The surface covered by the binder combines a group of β-strands and their neighboring loops with one side of a helix rich in acidic residues. It belongs to a Chloroflexota protein containing a HicB-like antitoxin domain, and the binder is an antibody Fv. All structures and effects on binding described here come from a structure prediction model, and none from an experiment.

Target sequence: MEFPALIDGEDGAFGVVFPDIPGVAAMGNTVEEALRNAEDALKDYAIETEVDGEELACPSPMQSVEVPEGSRVVSVSLVLPEVKVS

Starting Fv: VH: QVQLQQPGAELVKPGASVKLSCKASGYTFHHFWMNWVKQRPGQGLEWIGNIFPYDDYEHYNEKFKNKATLTVDTSSSTAYMQLSSLTSDDSAVYYCANFYNFNTYWGQGTLVTVSA VL: DIVMTQAAPSVPVTPGESVSISCRSSKSVVTSSGIMQLYWFLQRPGQSPQLLIYRATERFSGVPDRFSGSGSGTAFTLRISRVEAEDVGVYYCLQNTRAKYTFGAGTKLELK

Structure prediction before any mutation:
């Protein structure tokens, strides 16, 4: 599952939000750190949502996401419960 | 450098409302939850609620749900908390704060005094 | 809602002694990925709270190594080795699981 995410900021203060998932965000000193933290935040959201018995938000297509000035859109993967991997 | 700037004091009358401000700088305002915390003189910290400026998503401590209203103005990087129907129990220092997994930032607090 | 309990309202201490401050939660503060969402703050007189420990055990940058955190699930401890005069203040635990935050009532560290 791939969710669009918006990242902006500068060295020492990058932030990531998920347009499809209200209140889920991450931060880092670098782009790589912020995205790693965003993957963790997305994973926590998914597990908590399933524990609560609710359905996950449906990811928007990347092309449909409005990208504010100074931001860029990236894809963040959510790995669902184990499926056979070759 | 992250800073959260709050006015030092507010003097208000019982029954009135007050709107407290918290101006943020040094980070991307809309990517962080803004938290509000109450501390009465000589007492501990109480979490009031938070707001996510990206989408205005809010959480409240049930104790404050009918007392506090949280808003943001992303164009000025400013968060607001309105306190309504003020009583002497509302006399306290009110902090704004950002809590991260690996860092926290606090304003200096606004002392609200409710006096006839 | 998760209740955070700091059973001791104050602890007197002599400089050079070691002290432990306890915090218990009414429910687990561990996320599904195993992260303990538990903070320790110090509030010195007349100041805003400052971060000491995050994720129950991680010292924030610049915090002396005489401060250490430990614990699991619902029971947490802040240990201060060789207490100094500047350690005087009120220590709070904070949990931030499930999108809502809860402070403990605080434990005041007093000299003497």
């Amino acid at each position: 599952m791939e969710f669009p995410a918006l990242i902006d900021g500068e060295d020492g203060a990058f932030g990531v939000v998920f347009p499809d998932i209200p209140g889920v965000a991450a931060m880092g000193n670098t782009v790589e750190e912020a995205l790693r933290n965003a993957e963790d935040a997305l994973k926590d959201y998914a597990i908590e949502t399933e524990v609560d018995g609710e359905e996950l938000a449906c990811p928007s297509p990347m092309q449909s996401v409005e990208v504010p000035e100074g931001s860029r859109v990236v894809s963040v993967s959510l790995v669902l419960p184990e499926v056979k991997v070759s | 450098q992250v800073q959260l700037q709050q006015p030092g004091a507010e003097l208000v009358k019982p029954g009135a409302s007050v709107k407290l401000s918290c101006k943020a700088s040094g980070y991307t305002f809309h990517h962080f939850w803004m938290n509000w915390v109450k501390q009465r003189p000589g007492q501990g910290l109480e979490w009031i609620g938070n707001i996510f400026p990206y989408d205005d998503y809010e959480h409240y401590n049930e104790k404050f749900k009918n007392k506090a209203t949280l808003t943001v103005d992303t164009s000025s990087s400013t968060a607001y908390m309105q306190l309504s129907s003020l009583t002497s129990d509302d006399s306290a220092v009110y902090y704004c704060a950002n809590f991260y997994n690996f860092n926290t930032y606090w304003g200096q607090g606004t002392l609200v005094t409710v006096s006839a | 809602d998760i209740v955070m309990t700091q059973a001791a309202p104050s602890v007197p201490v002599t400089p050079g002694e070691s002290v432990s401050i306890s915090c218990r939660s009414s429910k687990s503060v561990v996320t599904s990925s195993g992260i303990m969402q538990l903070y320790w703050f110090l509030q010195r007189p007349g100041q805003s709270p400052q971060l000491l420990i995050y994720r129950a055990t991680e010292r924030f940058s610049g915090v002396p190594d005489r401060f250490s955190g430990s614990g699991s699930g619902t029971a947490f401890t802040l240990r201060i080795s060789r207490v100094e005069a500047e350690d005087v203040g009120v220590y709070y635990c904070l949990q931030n699981t499930r999108a809502k935050y809860t402070f403990g009532a605080g434990t005041k560290l007093e000299l003497k």

Binder residues carry the prefix H: (heavy chain) or L: (light chain), and target residues have no prefix. Numbering runs sequentially along each chain. Each mutant is compared with the parent sequence, the best design up to that point.

## Mutant 1: H:F52W

H:F52W enlarges an aromatic side chain in CDR-H2. The starting Fv has no reliable placement on the target, so the partners of H:F52 are unknown. The mutant is predicted to bind worse and is dropped. Its placement is also uncertain, leaving no contacts to explain the loss.

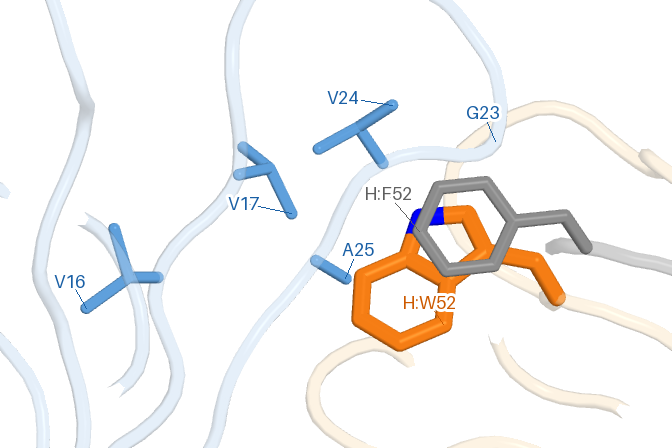
H:F52W near V17, G23 and A25, with the old side chain in gray, the new one in orange and target residues in blue. These views use one predicted model apiece and draw its polar contacts as dashes; a bond that most other predictions lack is treated as absent in the text.

## Mutant 2: H:Y54S, H:D55A, H:Y57F

H:Y54S, H:D55A and H:Y57F remove a ring, a charge and a hydroxyl from CDR-H2 residues whose contacts are undefined. The combination is disfavored by the calculation. The complex remains unresolved, and no single substitution can be blamed.

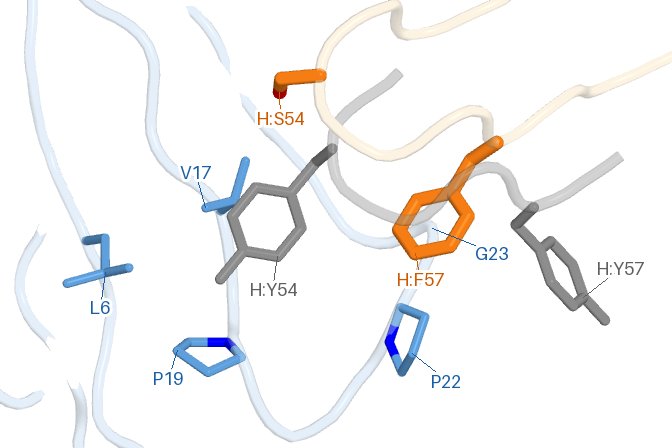
H:Y54S and H:Y57F with L6, V17, P19, P22 and G23.

## Mutant 3: H:F32M

In CDR-H1, H:F32M exchanges a ring with no assignable partners for a flexible hydrophobic chain. Predicted affinity is essentially unchanged, and the parent sequence stays. Methionine brings no dependable binding mode either.

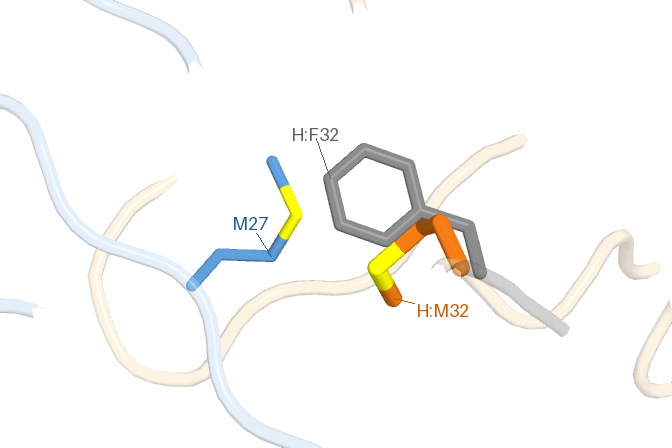
H:F32M beside M27.

## Mutant 4: H:F32N

H:F32N replaces the same phenylalanine with a small polar amide. Predicted binding is weaker. Alongside the methionine result, this may reflect lost hydrophobicity in the starting background, but there are no trustworthy contacts to confirm it.

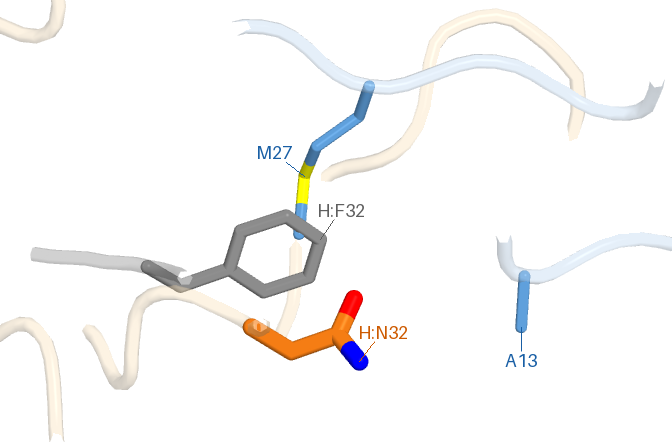
H:F32N with A13 and M27.

## Mutant 5: H:G26Y

H:G26Y puts a bulky ring on a CDR-H1 glycine with no established target contact. The substitution is expected to reduce affinity. The Fv is still not reliably docked, though glycine may allow a loop conformation that tyrosine resists.

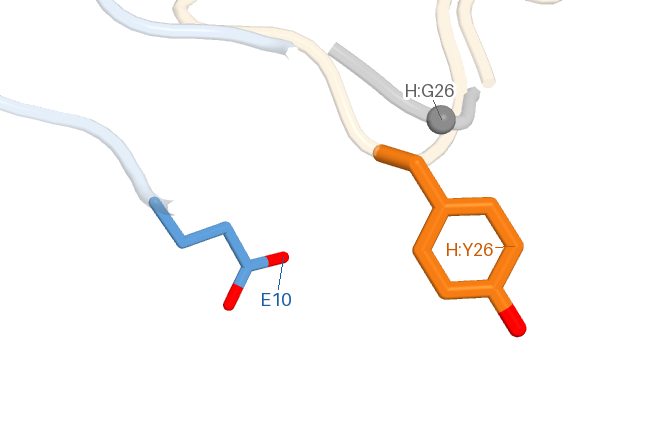
H:G26Y near E10.

## Mutant 6: H:F52Y

H:F52Y adds a hydroxyl to the CDR-H2 phenylalanine, whose partners remain undefined. Predicted affinity is lower. As with tryptophan, extra bulk may be unwelcome, but the geometry is too uncertain to show why.

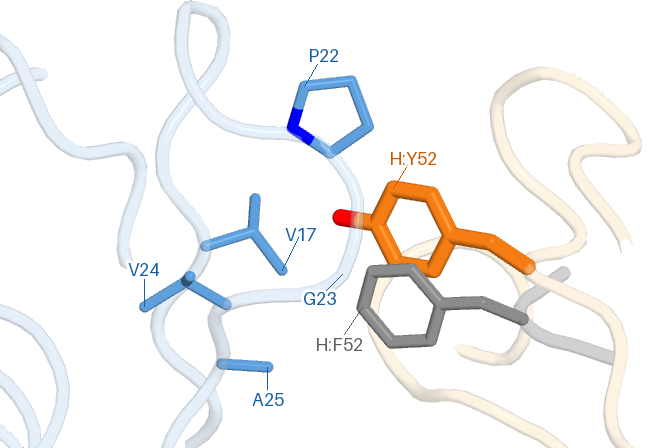
H:F52Y with V17, P22, G23 and A25.

## Mutant 7: L:T31H

L:T31H introduces an imidazole in CDR-L1, replacing a threonine with no known partner. This mutant is predicted to bind worse, so the starting Fv remains the parent sequence. No reliable contacts account for the result.

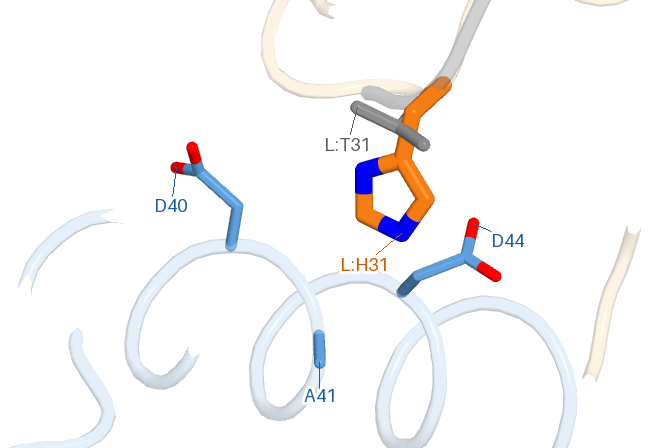
L:T31H near D40, A41 and D44, with the parent binder superimposed on the mutant's pose.

## Mutant 8: H:F52L

H:F52L trades the CDR-H2 ring, still without defined contacts, for a smaller branched aliphatic side chain. Predicted binding is far stronger, and the mutant becomes the parent sequence. The Fv now adopts a well-defined position, with H:L52 resting against G23 and A25. These small residues leave the target backbone accessible, and leucine probably fits closely against it where the three aromatic side chains are too bulky.

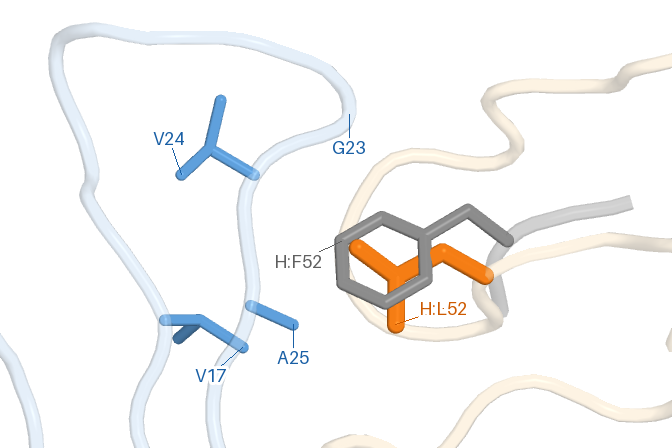
H:F52L with V17, G23, V24 and A25.

## Mutant 9: L:T31V, L:S32Y, L:R98T

L:T31V, L:S32Y and L:R98T alter residues facing the acidic helix. L:T31 grazes D44, L:S32 hydrogen-bonds to D44 through both backbone and side chain, and L:R98 in CDR-L3 forms salt bridges with E48 and D52. The set is strongly disfavored by the calculation.

L:V31 now lies against D44 and L:Y32 against I47, while L:T98 makes no lasting contact. Neighboring L:S33 also loses its hydrogen bond to D40. Nonpolar packing seems a poor replacement for polar bonds to these carboxylates, although the three effects cannot be separated.

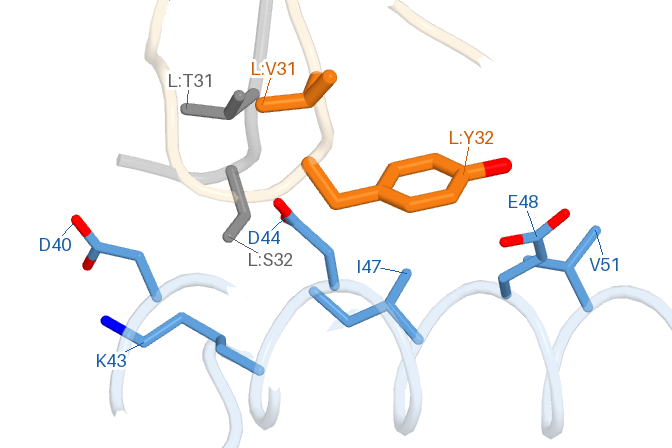
L:T31V and L:S32Y with helix residues including D40, D44, I47 and E48.

## Mutant 10: L:S33V

L:S33V removes the hydroxyl from a serine that touches D40 and hydrogen-bonds to it. Predicted affinity is much lower. Valine sits against K43 and D44, and L:S32 gains contact with I47. The likely cost is the lost hydrogen bond, together with a nonpolar group placed among charges.

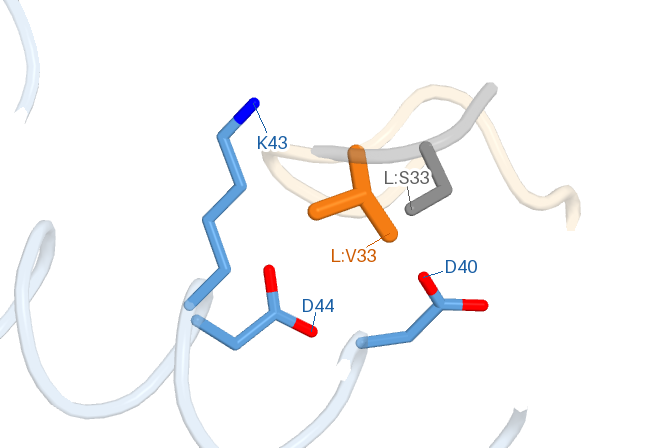
L:S33V with D40, K43 and D44.

## Mutant 11: H:H31F

H:H31F replaces a CDR-H1 histidine that lies across L6, I7, D8, G15 and V17 and hydrogen-bonds to the G15 backbone. The substitution is expected to enhance affinity and is carried forward. Phenylalanine gives up the hydrogen bond but keeps those packing partners and also reaches S71. A nonpolar ring apparently suits this largely hydrophobic strand surface well enough to repay the loss.

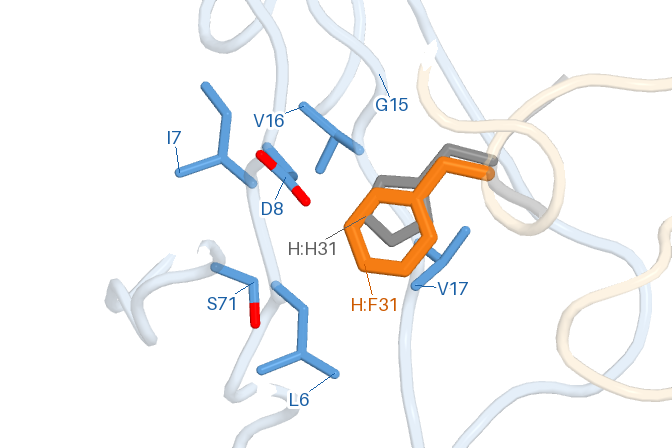
H:H31F with L6, I7, D8, G15, V17 and S71.

## Mutant 12: H:T28S

H:T28S removes a methyl group from a CDR-H1 residue resting on D8. Predicted binding is about the same, and threonine is kept. Serine retains the contact and adds a hydrogen bond to D8, which may gain little over bonding to water.

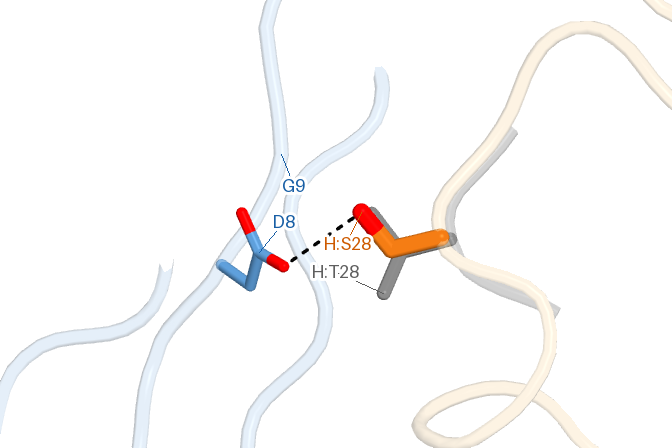
H:T28S beside D8 and G9.

## Mutant 13: H:Y57I

H:Y57I places an aliphatic side chain where a CDR-H2 tyrosine covers P22 and G23. The mutant is predicted to bind worse. Isoleucine touches the same residues, but elsewhere a salt bridge between L:R55 and E33 disappears. A flat ring may match the proline better and help hold the Fv's orientation.

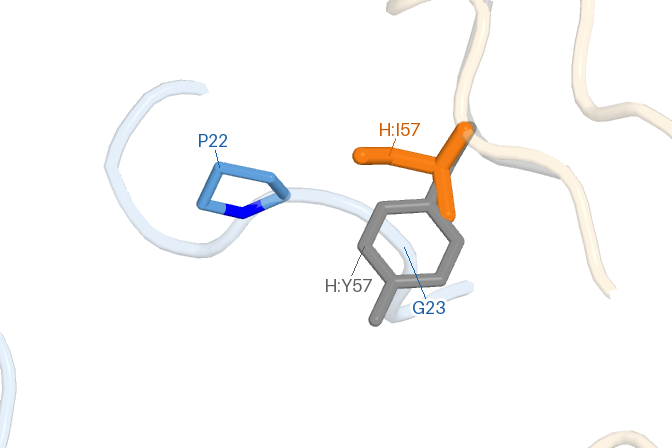
H:Y57I with P22 and G23.

## Mutant 14: H:L52A

H:L52A shortens the leucine lying on G23 and A25 to a methyl group. Predicted binding is far weaker. The Fv no longer has a dependable position on the target. Taken with the aromatic variants, this suggests a narrow size requirement, with alanine too short to fill the space.

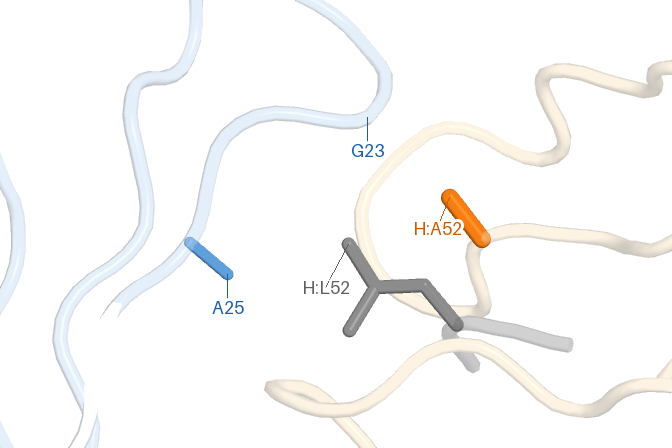
H:L52A with G23 and A25.

## Mutant 15: H:Y54R

H:Y54R puts a positive charge in place of the CDR-H2 ring that contacts L6, V17 and P19. It is expected to reduce affinity sharply. Arginine keeps only V17, and H:F31 loses touch with S71. This hydrophobic patch offers no countercharge and probably needs the ring's broad face.

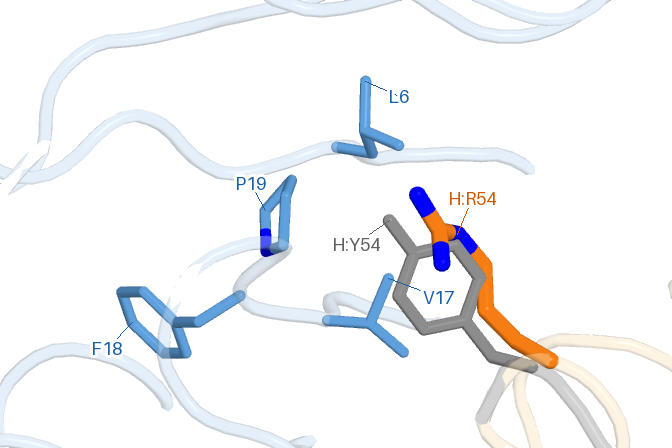
H:Y54R with L6, V17, F18 and P19.

## Mutant 16: H:H30R, H:W33Y, L:I35K

H:H30R and H:W33Y in CDR-H1 are combined with L:I35K in CDR-L1. In the parent sequence, H:H30 has no persistent partner, H:W33 rests on G23, and L:I35 only brushes N37. The combination is favored by the calculation, and all three substitutions are retained.

H:R30 forms a salt bridge with D8, contacts P68 and hydrogen-bonds to the E69 backbone. H:Y33 lies against G23 and A25 and hydrogen-bonds to the G23 backbone. L:K35 forms a hydrogen bond with N37 and a salt bridge with D40.

Nearby, L:S32 trades a hydrogen bond to D44 for contact with I47. L:S33 trades its hydrogen bond to D40 for packing there and bonds to D44 through its backbone, while H:F102 leaves G12. Charge pairing and new hydrogen bonds plausibly explain the gain, but no substitution can be credited alone.

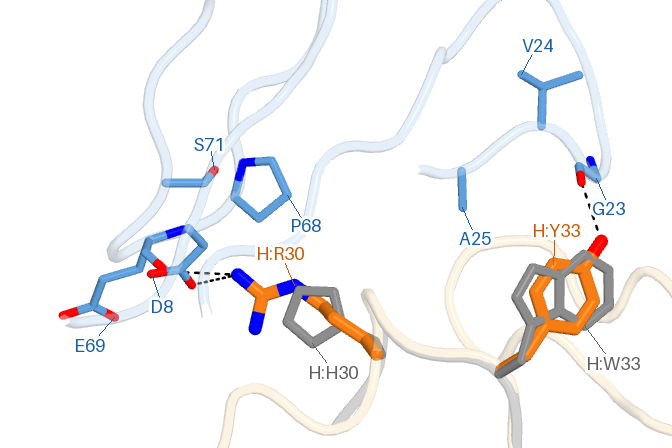
H:H30R and H:W33Y with D8, G23, A25, P68 and E69.

## Mutant 17: H:F32S, H:Y57F, L:V29L

This mutant combines H:F32S, H:Y57F and L:V29L. H:F32 covers A13, F14, G15 and M27, H:Y57 covers P22 and G23, and L:V29 has no stable target contact. Predicted affinity is roughly unchanged, so the parent sequence stands.

H:S32 only skims M27, H:F57 keeps the tyrosine's partners, and L:L29 remains unengaged. L:S32 regains a hydrogen bond to D44 and leaves I47, while L:S33 loses its bonds to D44. The contacts do not explain why losing the H:F32 packing costs so little, and compensation by the other substitutions is possible.

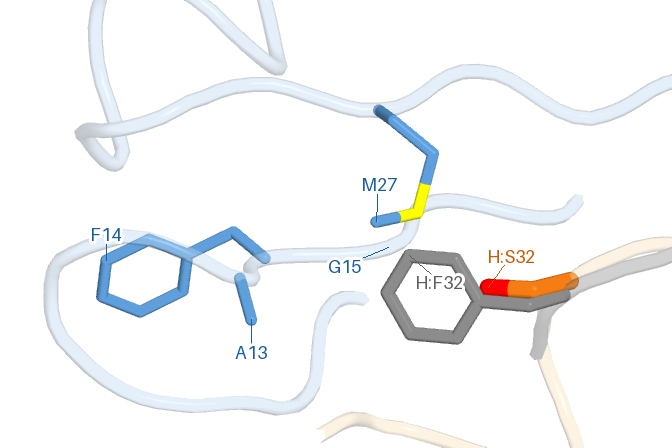
H:F32S with A13, F14, G15 and M27.

## The resulting design

The best design is mutant 16, which carries H:H30R, H:H31F, H:W33Y, H:F52L and L:I35K. It is predicted to bind far better than the starting Fv, and its interface is modelled with confidence.

Final Fv: VH: QVQLQQPGAELVKPGASVKLSCKASGYTFRFFYMNWVKQRPGQGLEWIGNILPYDDYEHYNEKFKNKATLTVDTSSSTAYMQLSSLTSDDSAVYYCANFYNFNTYWGQGTLVTVSA VL: DIVMTQAAPSVPVTPGESVSISCRSSKSVVTSSGKMQLYWFLQRPGQSPQLLIYRATERFSGVPDRFSGSGSGTAFTLRISRVEAEDVGVYYCLQNTRAKYTFGAGTKLELK

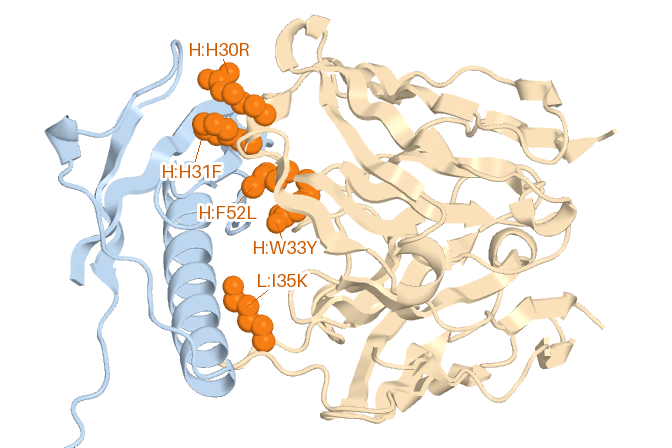
The final complex, with the target in pale blue, the binder in pale orange and side chains that differ from the start as orange spheres.

## What the predictions favor

Over the strands and adjoining loop, the predictions favor closely fitted hydrophobic side chains from the heavy chain. The clearest preference is for H:L52 against G23 and A25, where aromatic residues and alanine all fare poorly. Rings are favored around it: H:F31 and H:Y54 over L6 and V17, and H:Y57 on P22. H:T28 tolerates serine, and the evidence for needing a ring at H:F32 is mixed.

Along the acidic helix, the predictions favor hydrogen-bond donors and positive charges from the light chain. L:S33 near D40 and D44 has the most direct support. L:K35 opposite D40 and L:R98 near E48 and D52 fit the same pattern, as does H:R30 opposite D8 on the strands. These three, like H:Y33 at the G23 backbone, are tested only in combinations.

The changes to avoid are a marked size change at H:L52, a positive charge on the L6, V17 and P19 patch, an aliphatic replacement for the ring on P22, and nonpolar side chains in place of the polar groups that engage the helix carboxylates.